Substitutions in a minibinder against penitrem biosynthesis cluster 1 protein I

The target is penitrem biosynthesis cluster 1 protein I from Penicillium, or possibly one domain of it: MSSFKSQCEIIIDKPAHVVYDFVTTVSNWIGIHPACKGIEGDDGLDKEATVGLRFTETIDVRGWVFQCHWEVRKMVKDQYFEFSLPTDFILPPVYNTIITYIFDPIGDNKTRFIRTMINCTNADATPEQKADFADTDMHTDYLNAVKARLEMS

The starting minibinder is: SRLDSFYANANAGQLKRFLAEMKALVEKAMSKLKARQAQGKVPKEIVEALQAEANDFYAKVDEIAKTGDKEKEKKLILQYQQLDKKIQKQL

In silico complex, binder last:
């Protein structure tokens, strides 16, 4: 049993509630996250998510297509947003992925936007897999895309 | 997500193990589904359709384990996820 954690952050020149509202409206991810090819689910994808919301994100990473069946686990208005795979979802060797976002205000007009990802696995990683998990460039690209989108207006 | 790291960079031993685990999970889920059918909780027609999908998946698992065909492996992972979701919906 192994877990792999990565964390990255940036400063966005917008108030925390603006960043939070954008990120927690999961339909906004389409066209922003470089890997995100689609979001599907029931009602509630075009507004602030709520705990228990389930949605499927289709991702394409280096030609590998996955359907991530996310469920929203915890929200703290303008501060915290967490989602993970349902407990009955297993994609060997991964049996859980946990994504958290923290929206730390810096004064009135800036946000320290933090992304943490934990992948829980039942297999040992090869050196190449460990290097991929240590690489935060793709995760930072997402944060910068959110920054660019929000700061354009 | 870095889910791709375990598939794109898997060595041959990891690939065979991951495919075997997917097959075992589908077999286990189908066994539970058949038990529910025997209790009258799931229509026979639904179980037969899912069994046909599972059989197709098993054949592809066996084929890809032998050949290591990465393009077919990519499609198989998606097929697994869709099949597992359909079965779990009935459990």
């Amino acid at each position: 049993m192994s877990s792999f954690k990565s964390q990255c952050e940036i400063i966005i020149d917008k108030p925390a509630h603006v960043v939070y509202d954008f990120v927690t409206t999961v339909s906004n991810w389409i066209g922003i996250h470089p890997a995100c090819k689609g979001i599907e689910g029931d009602d509630g994808l075009d507004k602030e998510a709520t705990v228990g919301l389930r949605f499927t994100e289709t991702i394409d990473v280096r030609g590998w297509v996955f359907q991530c069946h996310w469920e929203v686990r915890k929200m703290v208005k303008d501060q915290y947003f967490e989602f993970s795979l349902p407990t009955d979802f297993i994609l060997p060797p991964v049996y859980n992925t946990i994504i958290t976002y923290i929206f730390d205000p810096i004064g009135d007009n800036k946000t320290r936007f933090i992304r943490t990802m934990i992948n829980c696995t039942n297999a040992d990683a090869t050196p190449e897999q460990k290097a991929d998990f240590a690489d935060t460039d793709m995760h930072t690209d997402y944060l910068n895309a959110v920054k660019a989108r929000l700061e354009m207006s | 997500s870095r889910l791709d790291s375990f598939y794109a960079n898997a060595n041959a031993g990891q690939l065979k193990r991951f495919l075997a685990e997917m097959k075992a999970l589908v077999e286990k889920a189908m066994s539970k589904l058949k038990a529910r059918q025997a209790q009258g909780k799931v229509p026979k027609e639904i179980v037969e359709a899912l069994q046909a999908e599972a059989n197709d998946f098993y054949a592809k698992v066996d084929e890809i384990a032998k050949t290591g065909d990465k393009e077919k492996e990519k499609k198989l992972i998606l097929q697994y996820q869709q099949l597992d979701k359909k079965i779990q919906k009935q459990l």

Every structure and binding outcome described here comes from computation rather than experiment.

L78R likely makes the starting design a far looser binder, according to the prediction. Leu78, on binder helix 4, rests against the target's Gln67. The mutant has no reliably modelled binding position, so its contacts are unknown, but a long, charged arginine may fit poorly where a nonpolar leucine sits. The starting design remains the incumbent, the best design so far.

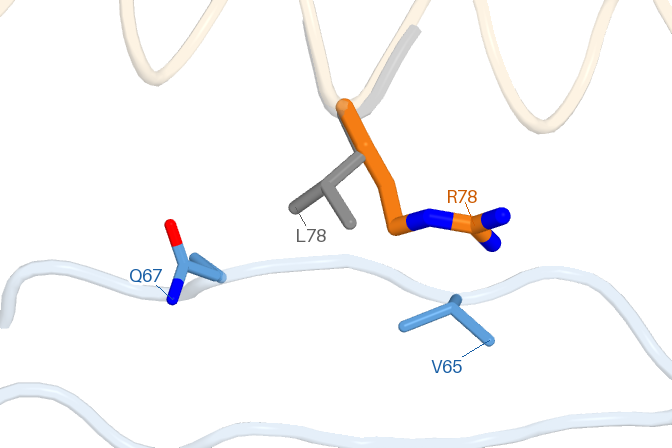
L78R laid onto the incumbent's pose near target Val65 and Gln67, with the old side chain gray, the new one orange and target residues blue. In every panel, a dashed line is a polar contact in that particular model; a bond that most other predictions lack is treated as absent in the text.

When D4K is introduced into the incumbent, predicted binding declines sharply. Asp4, on helix 1, touches the target's Val61, Trp64 and Phe66 and forms a salt bridge with its Arg62. No dependable complex emerges for the mutant. Lysine reverses the charge and plausibly repels Arg62.

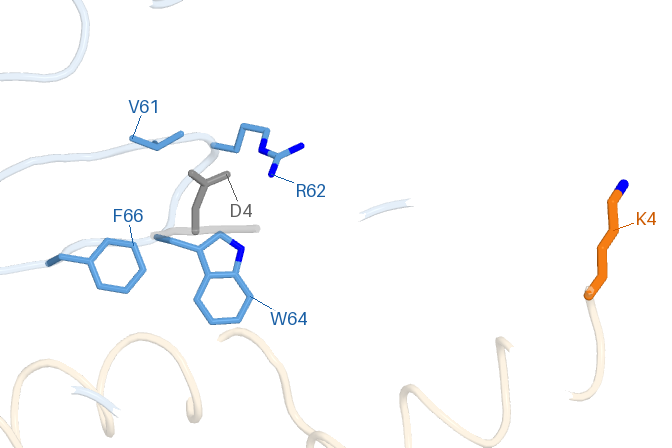
D4K laid onto the incumbent's pose, with target Val61, Arg62, Trp64 and Phe66.

My read on K74I is a large loss in predicted affinity. Lys74, on helix 4, lies against target Gly63 and Trp64. The mutant's placement is uncertain, but isoleucine, shorter and branched near the backbone, may be unable to lie along the tryptophan as a flexible lysine can.

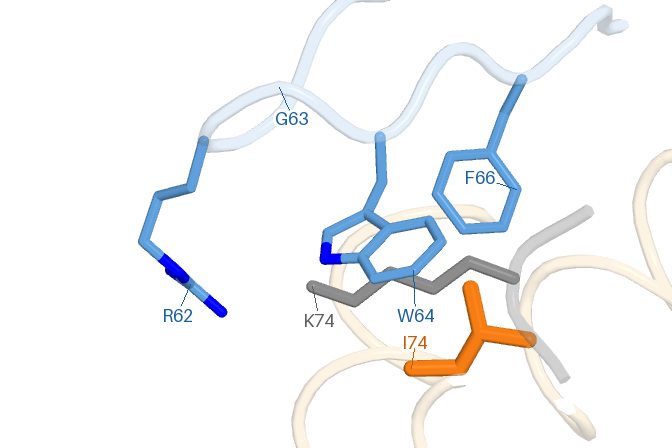
K74I with target Arg62, Gly63, Trp64 and Phe66.

F18H is expected to make the binder far looser than the incumbent. Phe18, on helix 2, meets target Pro93 and Ala123, both nonpolar. Histidine keeps a ring but is smaller and more polar, which probably suits this patch less well, though there is no trustworthy mutant structure to check.

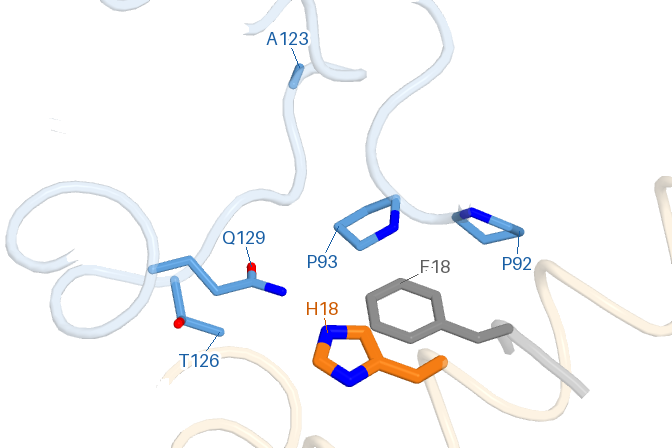
F18H with target Pro92, Pro93, Ala123 and Gln129.

With F6H+Q81H in the incumbent, modelled binding falls steeply. Phe6, on helix 1, nestles among target Pro93, Val94, Thr121, Ala125, Gln129 and Phe133. Gln81, on helix 4, touches target Gln67 and Leu91 and hydrogen-bonds to the Gln67 backbone. The mutant cannot be placed with confidence. Either substitution could be responsible, and the pair does not separate them.

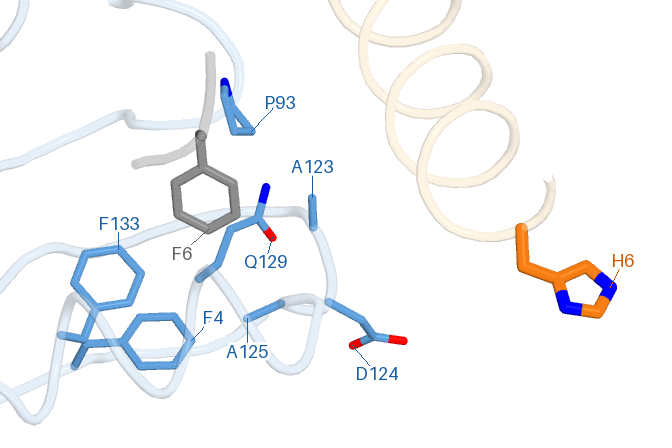
F6H laid onto the incumbent's pose, with target Pro93, Ala125, Gln129 and Phe133.

For D4S+I77V, the prediction reads as a loss in affinity. Ser4 keeps only the contact with target Val61, giving up Trp64, Phe66 and the Arg62 salt bridge. On helix 4, Ile77 touches target Trp64 and Phe66, whereas Val77 touches Trp64 and Leu91. Among other shifts, binder Asn9 loses its hydrogen bond to target Asp132. Both smaller side chains let go of Phe66, so thinner packing may explain the decline, although neither can be blamed alone.

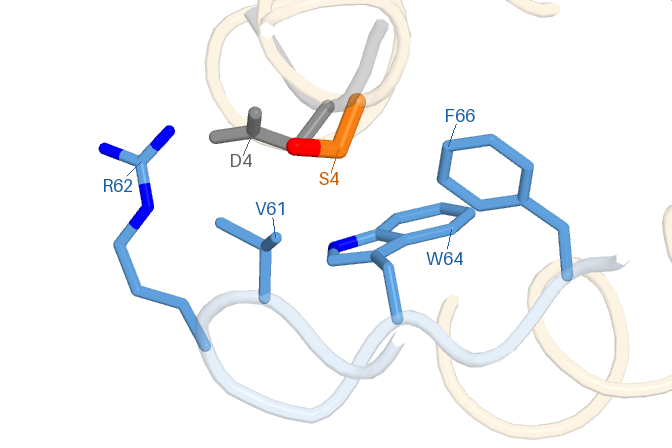
D4S with target Val61, Arg62, Trp64 and Phe66.

E21S+E73K is predicted to give a much looser binder than the incumbent. Glu21, on helix 2, touches target Pro92 and hydrogen-bonds to Asn122, while Glu73, on helix 4, leans on target Trp64. The pair removes two negative charges and adds a positive one, but without a credible complex, contacts cannot show which change matters.

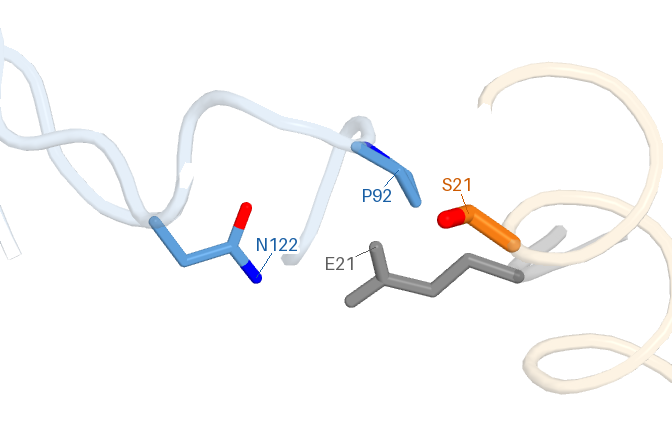
E21S from the double mutant, laid onto the incumbent's pose near target Pro92 and Asn122.

When Q81M is introduced, computed binding drops heavily. No bound arrangement is predicted with confidence. Methionine is close to glutamine in size but lacks its amide, which suggests that the hydrogen bond to the target's Gln67 backbone matters.

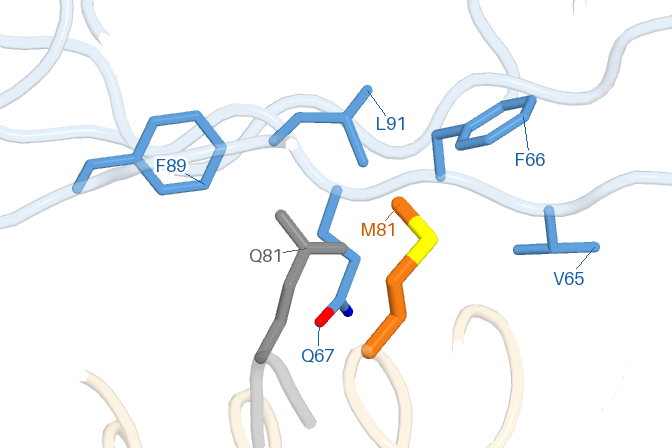
Q81M with target Phe66, Gln67, Phe89 and Leu91.

I read Q81W as a large loss in expected affinity. The mutant's contacts are again unresolved. Tryptophan can donate a hydrogen bond, but its bulky, rigid ring probably cannot offer one to the target's Gln67 backbone as glutamine does.

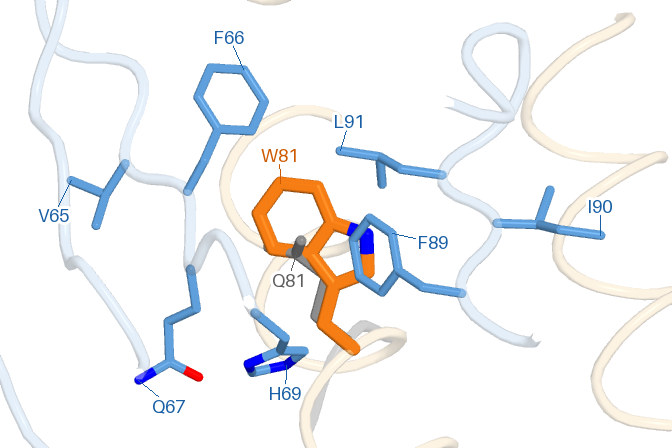
Q81W laid onto the incumbent's pose, with target Gln67, His69, Phe89 and Leu91.

E21S alone makes the binder far looser than the incumbent in the prediction. It yields no convincing complex, so it is enough to account for the earlier double mutant's result, leaving the effect of E73K unknown. Serine is probably too short to reach target Pro92 and Asn122.

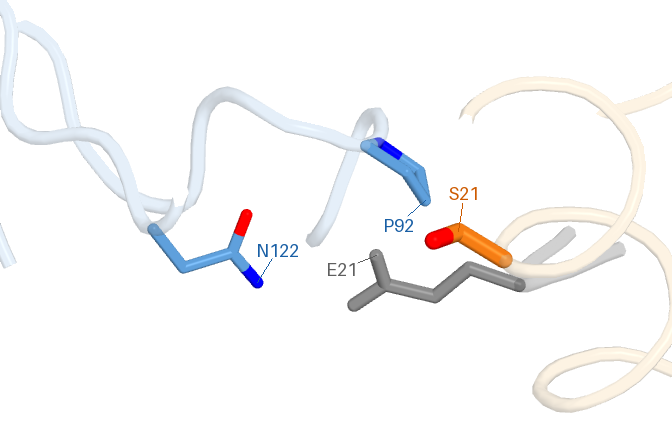
E21S alone, laid onto the incumbent's pose near target Pro92 and Asn122.

When Q81L enters the incumbent, predicted binding declines severely. Leucine might suit the target's Leu91, but its side chain cannot hydrogen-bond to Gln67, and the mutant finds no clear position. With methionine and tryptophan also faring badly, the site appears to need both glutamine's polarity and its shape.

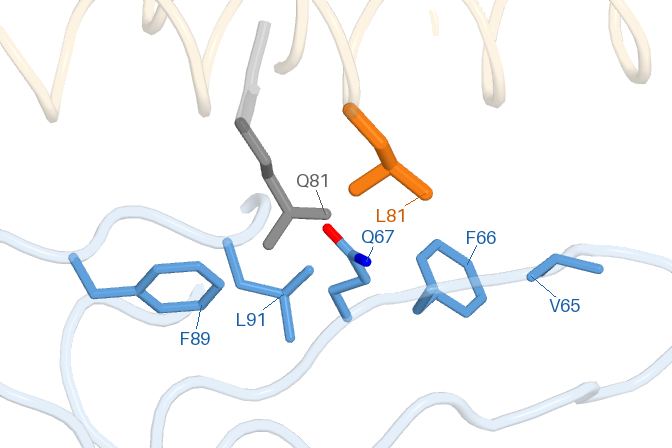
Q81L with target Phe66, Gln67, Phe89 and Leu91.

My read on L78T is a large loss in modelled affinity. The binding geometry is uncertain, but a small, polar threonine may cover target Gln67 less well than leucine. Together with L78R, this suggests a preference for a medium-sized nonpolar side chain. The starting design is still the incumbent.

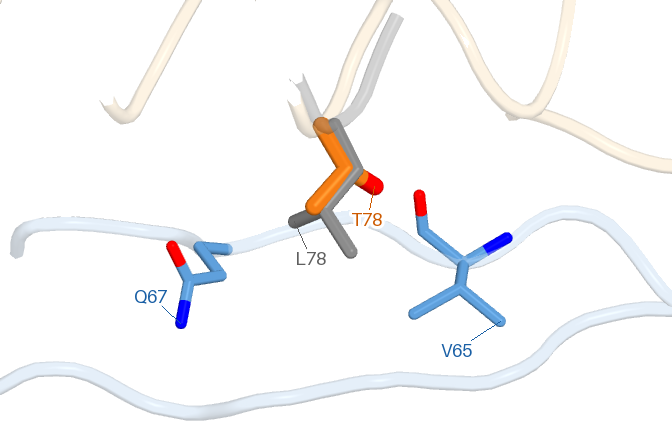
L78T laid onto the incumbent's pose near target Val65 and Gln67.

D84M is predicted to make the binder tighter than the incumbent. Asp84, on helix 4, only grazes the target's Asp88, and Met84 makes no consistent target contact, so contacts do not explain the gain. Removing a negative charge near another may help, as may methionine's greater tendency to form a helix. This mutant becomes the incumbent.

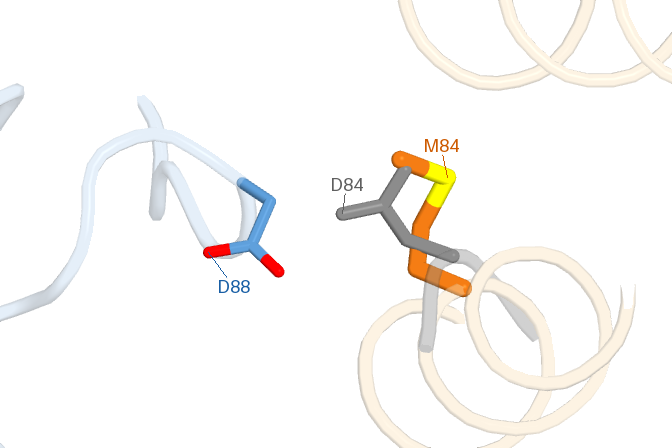
D84M with target Asp88.

When R2V+E73L is added to the incumbent, computed binding improves. Arg2, on helix 1, touches target Met117, Asp132 and Phe133 and hydrogen-bonds to the backbones of Asp132 and Asp135, but it also sits near the target's positively charged Arg62. Val2 simply rests against target Asn119 and Phe133. Leu73 keeps the contact that Glu73 makes with target Trp64. Elsewhere, target Leu91 gains contact with binder Leu3 and loses it with binder Gln81. Relief of charge repulsion, a more hydrophobic partner for Trp64, or both could explain the gain. Both substitutions are carried forward with D84M.

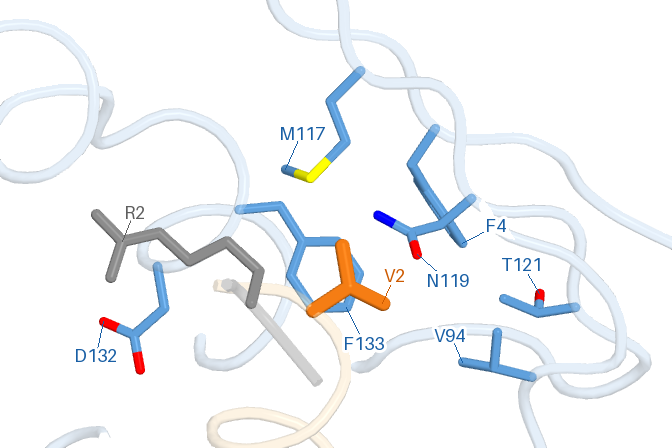
R2V with target Met117, Asn119, Asp132 and Phe133.

D4Y reads as a gain in predicted affinity over the incumbent. Tyr4 gives up aspartate's salt bridge and its contact with target Phe66, and lies against target Val61, Arg62 and Trp64. Binder Tyr7, Met22 and Gln88 also gain contacts with target Pro92, Leu91 and Phe89, respectively. The salt bridge is thus dispensable: a broad, neutral ring plausibly supplies packing that serine lacks, without lysine's repulsion. The substitution is kept.

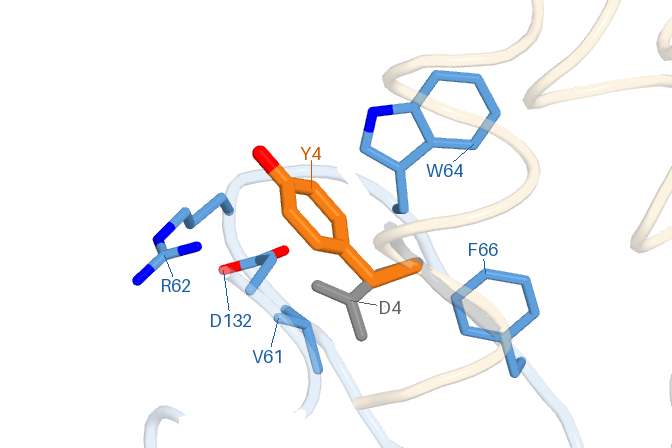
D4Y with target Val61, Arg62, Trp64 and Phe66.

The best design overall carries R2V+D4Y+E73L+D84M and is predicted to bind far better than the start, with a confidently modelled interface: SVLYSFYANANAGQLKRFLAEMKALVEKAMSKLKARQAQGKVPKEIVEALQAEANDFYAKVDEIAKTGDKEKLKKLILQYQQLMKKIQKQL

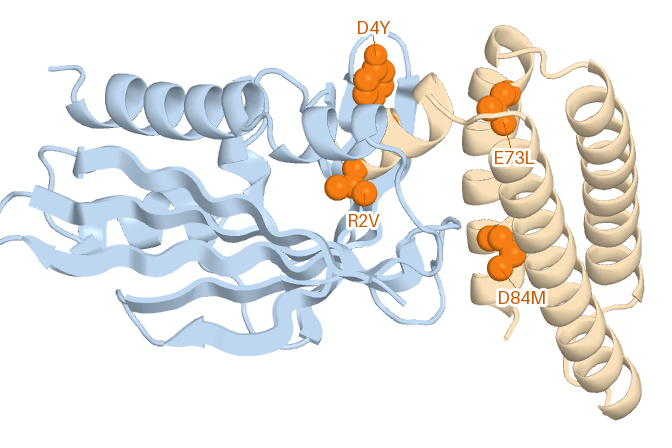
The whole final complex, with the target pale blue, the binder pale orange and the side chains changed by R2V+D4Y+E73L+D84M as orange spheres.

The predictions favor a binder that covers two largely nonpolar areas of this target. Around target Val61, Trp64 and Phe66, they favor an aromatic Tyr4 and a long, flexible Lys74 on the binder, with Leu78 against neighboring target Gln67. Along target Ile90 to Pro93, they favor the binder's nonpolar Phe18 and long, polar Glu21. Binder Tyr7 and Tyr80 also pack there and hydrogen-bond to the target backbone, though neither is varied. Between these areas, binder position 81 is best left as glutamine, bonded to the target's Gln67 backbone, and at the edge Met84 is preferred to aspartate.

Nonpolar Val2, Phe6, Leu73 and Ile77 also belong to the favored binder, although their evidence comes only from paired substitutions. The predictions argue against placing positive charge beside target Arg62, shortening the side chains at binder positions 21 and 74, making positions 18 and 78 more polar, or trading Gln81 for a hydrophobic residue.